# A helical minibinder for a GK1464-like protein

Our target was a GK1464-like domain-containing protein from Paraliobacillus ryukyuensis. Its binding site combined strand residues with neighboring loops, and the binder was a 70-residue helical miniprotein.

Target sequence: MELIKKQAVIDELRSKLELWKNACEVAHIDVYQHYQNGDLCYLGFQLSKQTRNFQIYLPYLIYDEEQLMPLTPIWTIEQSDNPIKKGFENVEQVISSILIAS

Starting binder: VEEELDEEEKRYKLRKMRYLLERALSGSGEEEELIEEVEEVAARGSPLFRKLARIVKRVIRRVKRRRRRQ

Structure prediction before any mutation:
């Protein structure tokens, strides 16, 4: 629970792409980055399953161009057109939610 | 360097800052009370904590302002 490097978060997400791709049974997955007002960002994965697009992310406070402060460790899953306010503390629950919703 | 003498205090302050911000984001707490607590955590703090407090306060004020306008 400390300031961490944004690039380290992104690198870890990149290292997990194949794992998430296989677990979610999708053809395409990529790192998701959304920046808000220079103070907040949301990092995670974006993927398409069948005709649905999902963004799966954790929130961070932007301290500067290099450093983030992690916020809640609870994943948010968002379907492209409908915000889904689901909190999951573990990756298996996130993956199960995606599999069920498709 | 001497700033490493109290790693546990640094972690505590970061945890407190996160907690205060998360309260604001969830809609809990009054703006003025949250701001005062952020300032207290950063009091006599390093430049890092003072900058962090400035950012956290800015976000708290923005979030609370938006909710009142809706």
């Amino acid at each position: 629970m400390e300031l961490i490097k944004k690039q380290a978060v992104i690198d870890e997400l990149r290292s997990k792409l194949e794992l998430w791709k296989n677990a979610c049974e999708v053809a395409h997955i990529d790192v998701y980055q959304h920046y808000q007002n220079g103070d907040l960002c949301y990092l995670g994965f974006q993927l398409s399953k069948q005709t649905r697009n999902f963004q799966i992310y954790l929130p961070y406070l932007i301290y500067d161009e290099e450093q983030l402060m992690p916020l809640t460790p609870i994943w948010t899953i968002e379907q492209s057109d409908n915000p889904i306010k689901k909190g999951f503390e573990n990756v298996e629950q996130v993956i199960s939610s995606i599999l069920i919703a498709s | 360097v001497e700033e490493e003498l109290d790693e546990e205090e640094k972690r505590y302050k970061l945890r407190k800052m996160r907690y205060l911000l998360e309260r604001a984001l969830s809609g809990s707490g009054e703006e003025e009370e949250l701001i005062e607590e952020v300032e207290e955590v950063a009091a006599r703090g390093s430049p890092l904590f003072r900058k962090l407090a400035r950012i956290v306060k800015r976000v708290i004020r923005r979030v609370k302002r938006r909710r009142r306008r809706q």

Every structure and outcome here came from computation, with no measurement at the bench.

The binder's helix 1 lay against target M1, E2, L61, L71 and T72. Helix 3 ran past target Y63 and M69 toward D39 and N37. Each candidate was made from the running best and compared with it, and all substitutions were in the binder.

## R18I+R62L

In helix 1, R18 touched target M1 and L71 and hydrogen-bonded to the L71 backbone. In helix 3, R62 met target N37 and formed a salt bridge with D39. After R18I+R62L, the binder was predicted to bind far more loosely. No reliable pose emerged. Hydrocarbon side chains could supply neither polar interaction, though either loss might have been responsible.

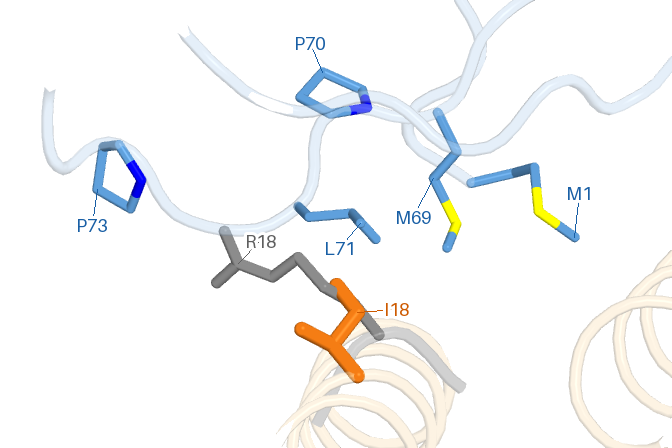
R18I near target M1, M69, P70, L71 and P73, with the old side chain gray, the new one orange and target residues blue. Only one of the repeated predictions is pictured each time, with dashes for its possible hydrogen bonds; the description keeps to bonds found in a majority of the models.

## L48E

L48, in helix 3, rested against target L3 and Y63, and its backbone hydrogen-bonded to Y63. L48E left modelled binding about where it was, and we kept the starting design. Glutamate gave up the packing but retained the hydrogen bond, which suggested that the leucine side chain had added little.

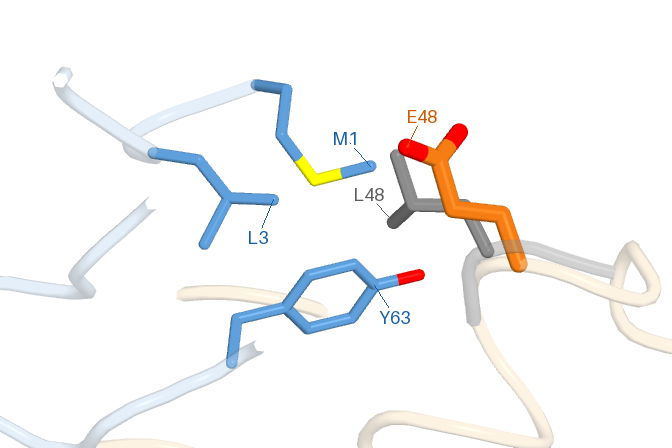
L48E beside target M1, L3 and Y63.

## R11W+R15M+R62H

In helix 1, R11 grazed target M1 and E2, and R15 grazed M1, while R62 paired with D39. Per the model, R11W+R15M+R62H probably lowered affinity. W11 only brushed M1, and M15 found no lasting partner. H62 hydrogen-bonded to target N37 but lost the salt bridge, plausibly because histidine is shorter and mostly uncharged. Elsewhere, binder V59 gained target L40 and binder L48 stopped packing against Y63, so the cause was not isolated.

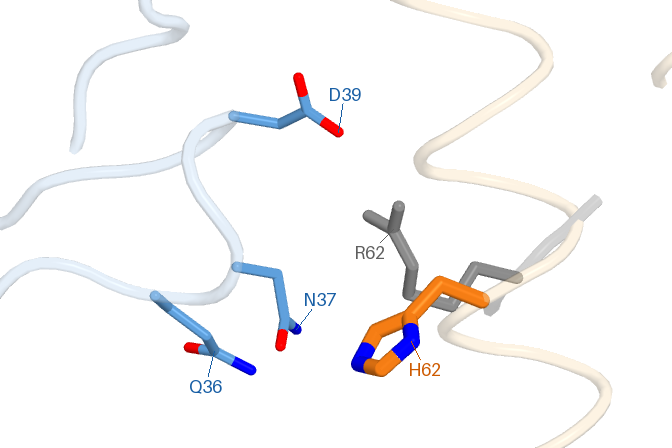
R62H with target Q36, N37 and D39.

## E22R+L25V

Further along helix 1, E22 lay against target T72 and hydrogen-bonded to its backbone, while L25 just reached L71. With E22R+L25V in place, the target was predicted to be engaged worse than by the running best. The model gave no dependable pose. Arginine may have suited this loop poorly, or valine, a weaker helix former, may have unsettled the binder.

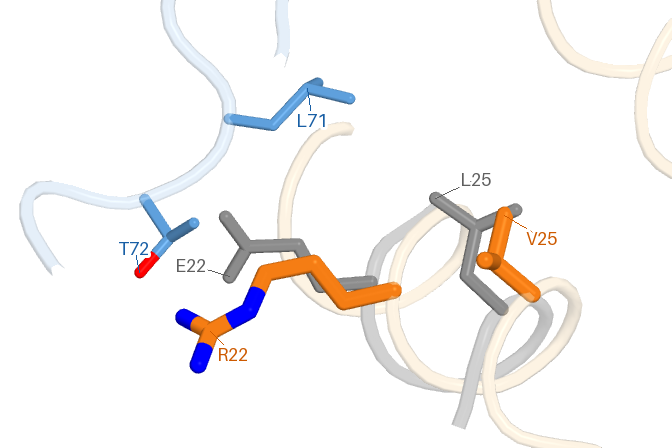
E22R+L25V near target L71 and T72.

## R58P

R58, in helix 3, formed another salt bridge with target D39. In silico, R58P lowered the expected affinity sharply, leaving the pose uncertain. Proline removed the charge and also lacks the backbone NH that a helix needs, so the damage could have been to the salt bridge, the helix or both.

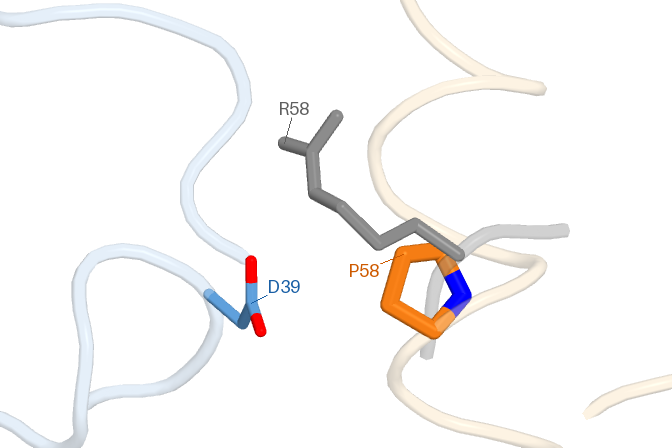
R58P beside target D39.

## K51V+R62Q

K51, in helix 3, lay against target Y63, and R62 contacted N37 and D39. After K51V+R62Q, the binder likely bound far more loosely, with no convincing pose. Valine lacked lysine's reach, and glutamine lacked arginine's charge. Every candidate replacing R62 had now fallen behind, although always with other substitutions alongside.

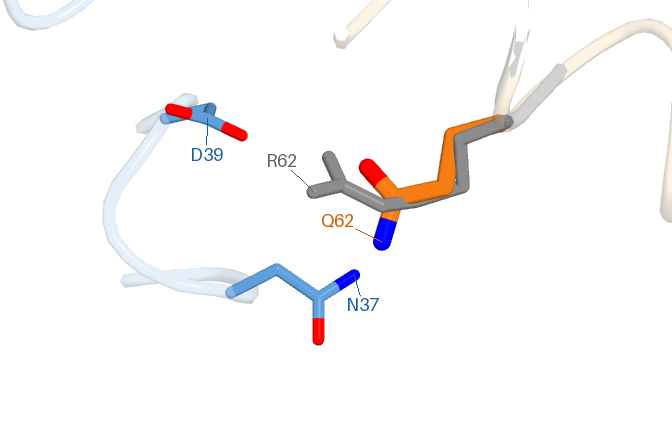
R62Q, laid onto the earlier design's pose, with target N37 and D39.

## L52F

L52, in helix 3, sat against target Y63 and M69. L52F strengthened predicted binding and became the running best. The phenyl ring kept those partners and added L61 and I62, apparently covering more of the nonpolar strand surface.

The pose also shifted. Binder L14 gained target L3, Y63 and M69, while binder R18 left L71 and E22 left T72. The benefit may therefore have come partly from reseating the whole binder.

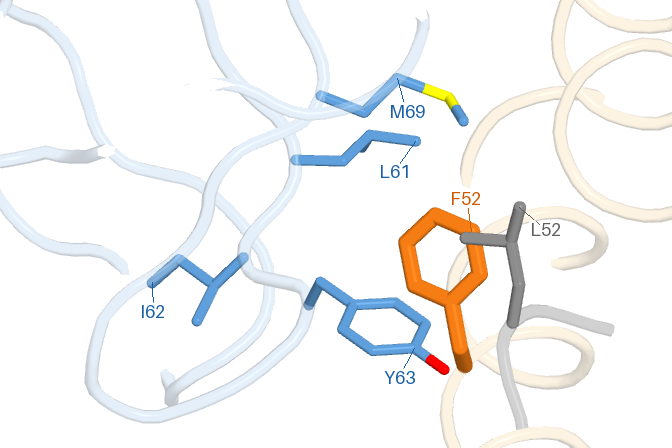
L52F among target L61, I62, Y63 and M69.

## L14E+L25G+F52Y

L14, in helix 1, now touched target E2, L3, Y63 and M69, L25 touched L71, and F52 covered the strand patch. Per the model, L14E+L25G+F52Y probably cut affinity severely. With no trustworthy pose, we had several suspects: an acid near target E2, a helix-weakening glycine, and a hydroxyl in a largely nonpolar contact.

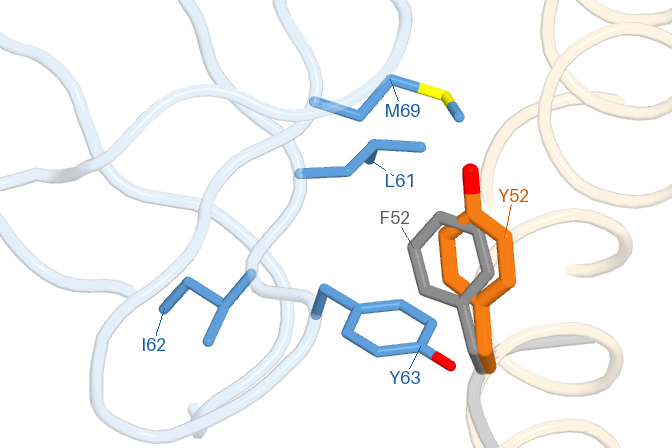
F52Y, laid onto the earlier design's pose, with target L61, I62, Y63 and M69.

## R15Q+F52V+R58D

R15 leaned on target E2, F52 lay over L61, I62, Y63 and M69, and R58 paired with D39. With R15Q+F52V+R58D in place, modelled engagement was far worse than for the running best, and the binder could not be placed reliably. Valine offered less surface, and aspartate would have faced the like charge of D39. Either could have hurt.

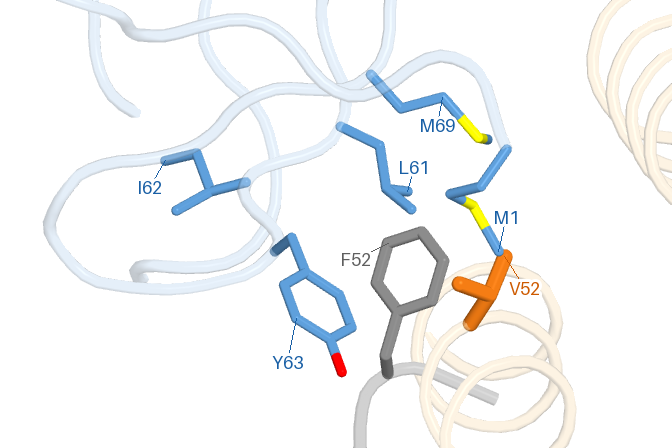
F52V near target M1, L61, I62, Y63 and M69.

## R18Q+I55E+R58K

R18 now touched target M69 and hydrogen-bonded to the P70 backbone. In helix 3, I55 rested on D39, beside the R58 salt bridge. In silico, R18Q+I55E+R58K brought a large drop in expected affinity and no settled pose. Lysine preserved the charge at 58, but E55 probably crowded an acid against D39, and Q18 may have fallen short of the backbone.

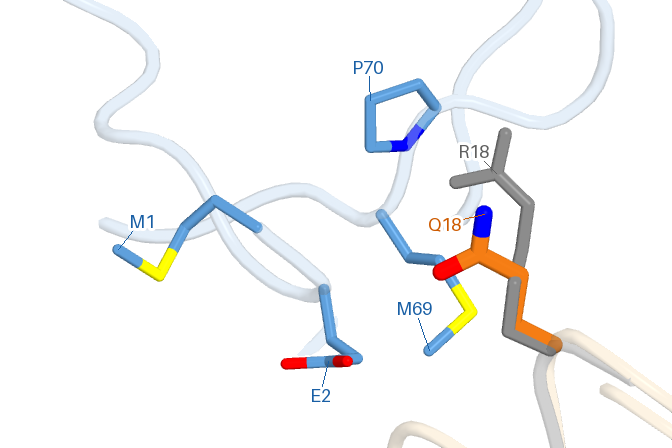
R18Q, laid onto the earlier design's pose, with target M1, E2, M69 and P70.

## L25A+L48K+V56F

L25 touched target L71, L48 touched Y63 and D64, and V56, in helix 3, skimmed L61. After L25A+L48K+V56F, the binder likely bound much as before, so the L52F design stayed. K48 added a salt bridge with D64, and F56 settled against L61 and M69. However, A25 lost contact, binder L14 left Y63, and binder L21 left L61. Gains and losses may have cancelled.

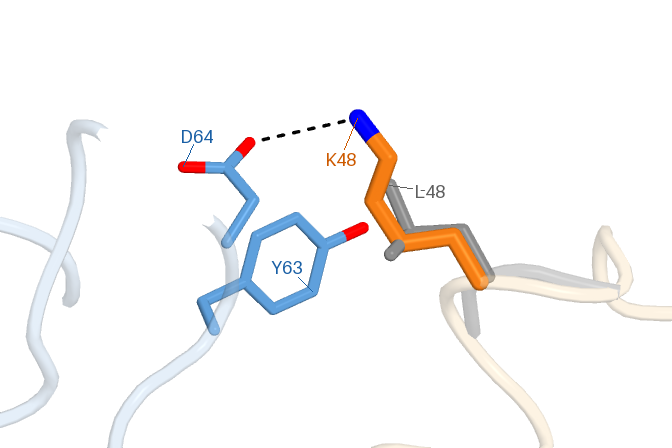
L48K with target Y63 and D64.

## K10E+F52L+I55A

K10, in helix 1, touched target Y63, F52 covered the strand patch, and I55 met D39. K10E+F52L+I55A greatly weakened predicted binding, and no clear pose remained. Leucine at 52 had supported a pose in the starting design, so suspicion fell on the charge reversal, the small alanine, or shrinking neighboring side chains together.

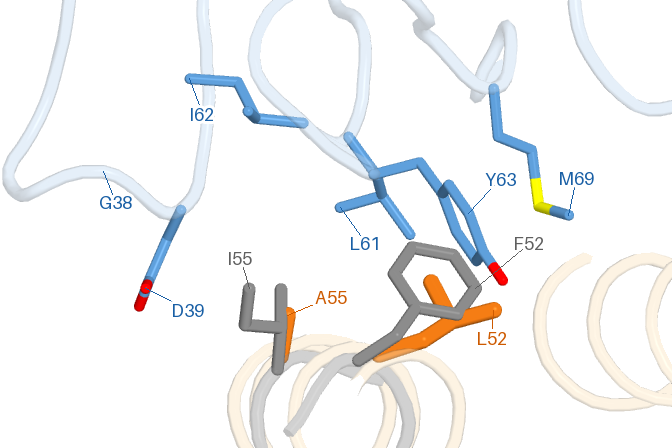
F52L+I55A, laid onto the earlier design's pose, with target G38, D39, L61, I62, Y63 and M69.

## F52V

This candidate changed only F52, which contacted target L61, I62, Y63 and M69. Per the model, F52V probably lowered affinity a great deal, again without a reliable pose. Valine, short and branched near the backbone, presumably could not reach the surface as leucine and phenylalanine did. This substitution alone could thus have accounted for the result with R15Q+F52V+R58D.

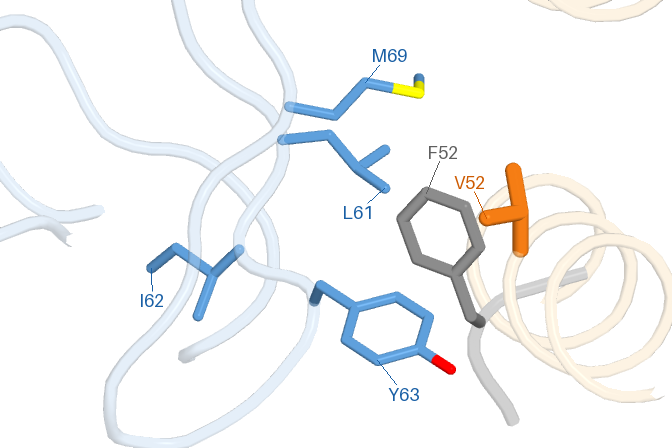
F52V with target L61, I62, Y63 and M69.

## L21T+L48E

L21, in helix 1, lay against target L61 and L71, and L48 against Y63 and D64. With L21T+L48E in place, the target was predicted to be engaged better, and this became the running best.

T21 kept both partners, while E48 only grazed Y63. Binder R18 traded its P70 hydrogen bond for contact with L71, and E22 hydrogen-bonded to T72 again, although L25 lost L71 and F52 lost I62. The smaller threonine may have let helix 1 settle toward the loop. L48E had been neutral alone, but in a different design, so the credit remained shared.

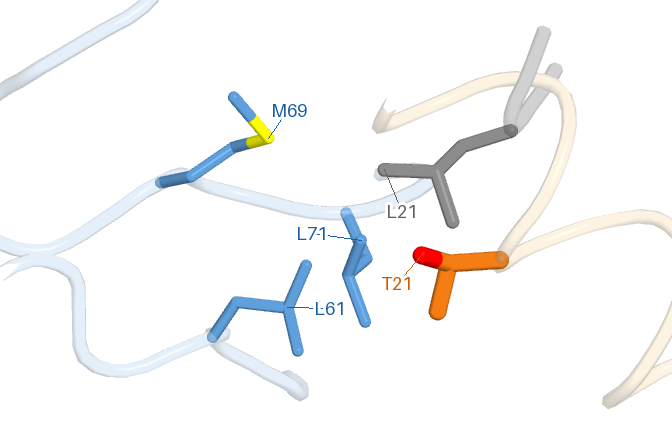
L21T beside target L61, M69 and L71.

## E22L+F52L+R66E

E22 hydrogen-bonded to target T72, F52 touched L61, Y63 and M69, and R66, late in helix 3, brushed Q36. In silico, E22L+F52L+R66E raised the expected affinity, and we carried all of it forward.

L22 nestled against L71 and T72, L52 met M1, Y63 and M69, and E66 had no lasting partner. Binder R18 regained the P70 backbone, L25 reached L40, and the E48 backbone bonded to Y63. Binder L14 lost L3 and Y63, and R15 lost E2. Nonpolar packing at 22 was a plausible contributor, but no substitution was isolated. The best size at 52 seemed to depend on the surrounding residues.

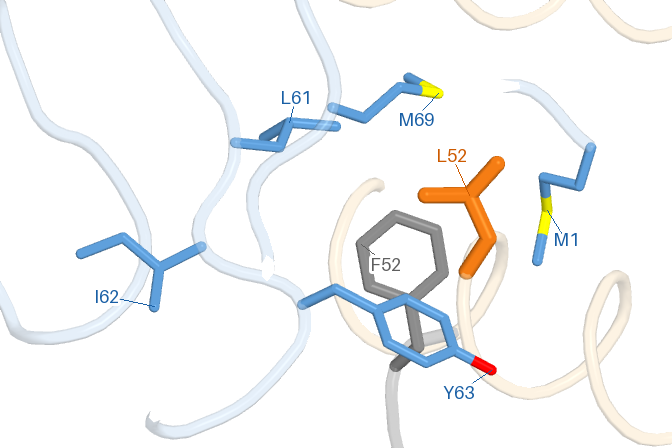
F52L among target M1, L61, I62, Y63 and M69.

## R18L+T21R

R18 now formed a salt bridge with target E2, hydrogen-bonded to the P70 backbone and touched L71, which T21 also met. After R18L+T21R, the binder was predicted to bind far more loosely, with no credible pose. Leucine could not replace those polar interactions, and arginine at 21 likely pushed bulk and charge against a nonpolar surface.

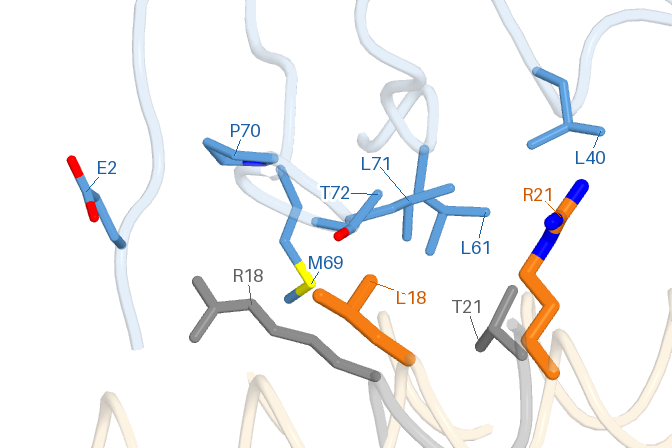
R18L+T21R with target E2, L40, L61, M69, P70, L71 and T72.

## What the target asked of a binder

The best design overall came from the E22L+F52L+R66E candidate: VEEELDEEEKRYKLRKMRYLTLRALSGSGEEEELIEEVEEVAARGSPEFRKLARIVKRVIRRVKRERRRQ

It differed from the start by L21T+E22L+L48E+R66E, with position 52 back at leucine. Its predicted binding was far better than the start's, and its interface was modelled with confidence.

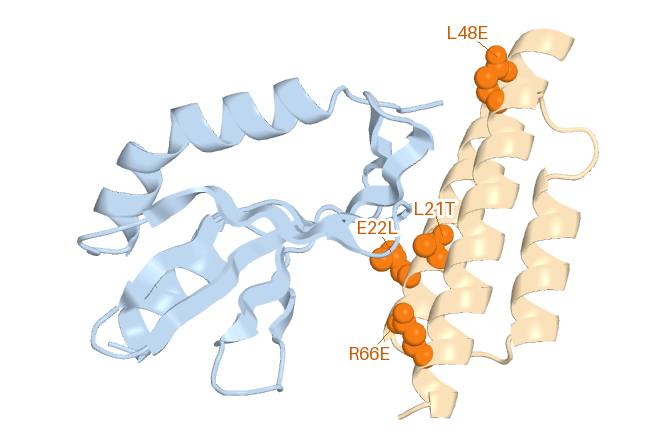
The final complex, with the target pale blue, the binder pale orange and side chains differing from the start as orange spheres.

The predictions favored a nonpolar center with arginines at either side. Binder position 52 needed a substantial hydrophobic side chain, leucine or phenylalanine, against target Y63 and M69. Binder L14, K51 and I55 surrounded it, while T21 and L22 fitted against target L71.

At one side, binder R18 reached target E2 and the P70 backbone. At the other, R58 and R62 paired with target D39. Every candidate replacing one of these arginines fared worse, though only R58P was tested alone. Position 48 was more forgiving, accommodating leucine, glutamate or lysine.

The predictions argued most directly against valine at 52 and proline at 58. Less directly, they discouraged acids at 14, 55 or 58, near target E2 and D39, and arginine at 21 or 22, beside the target's L71 loop.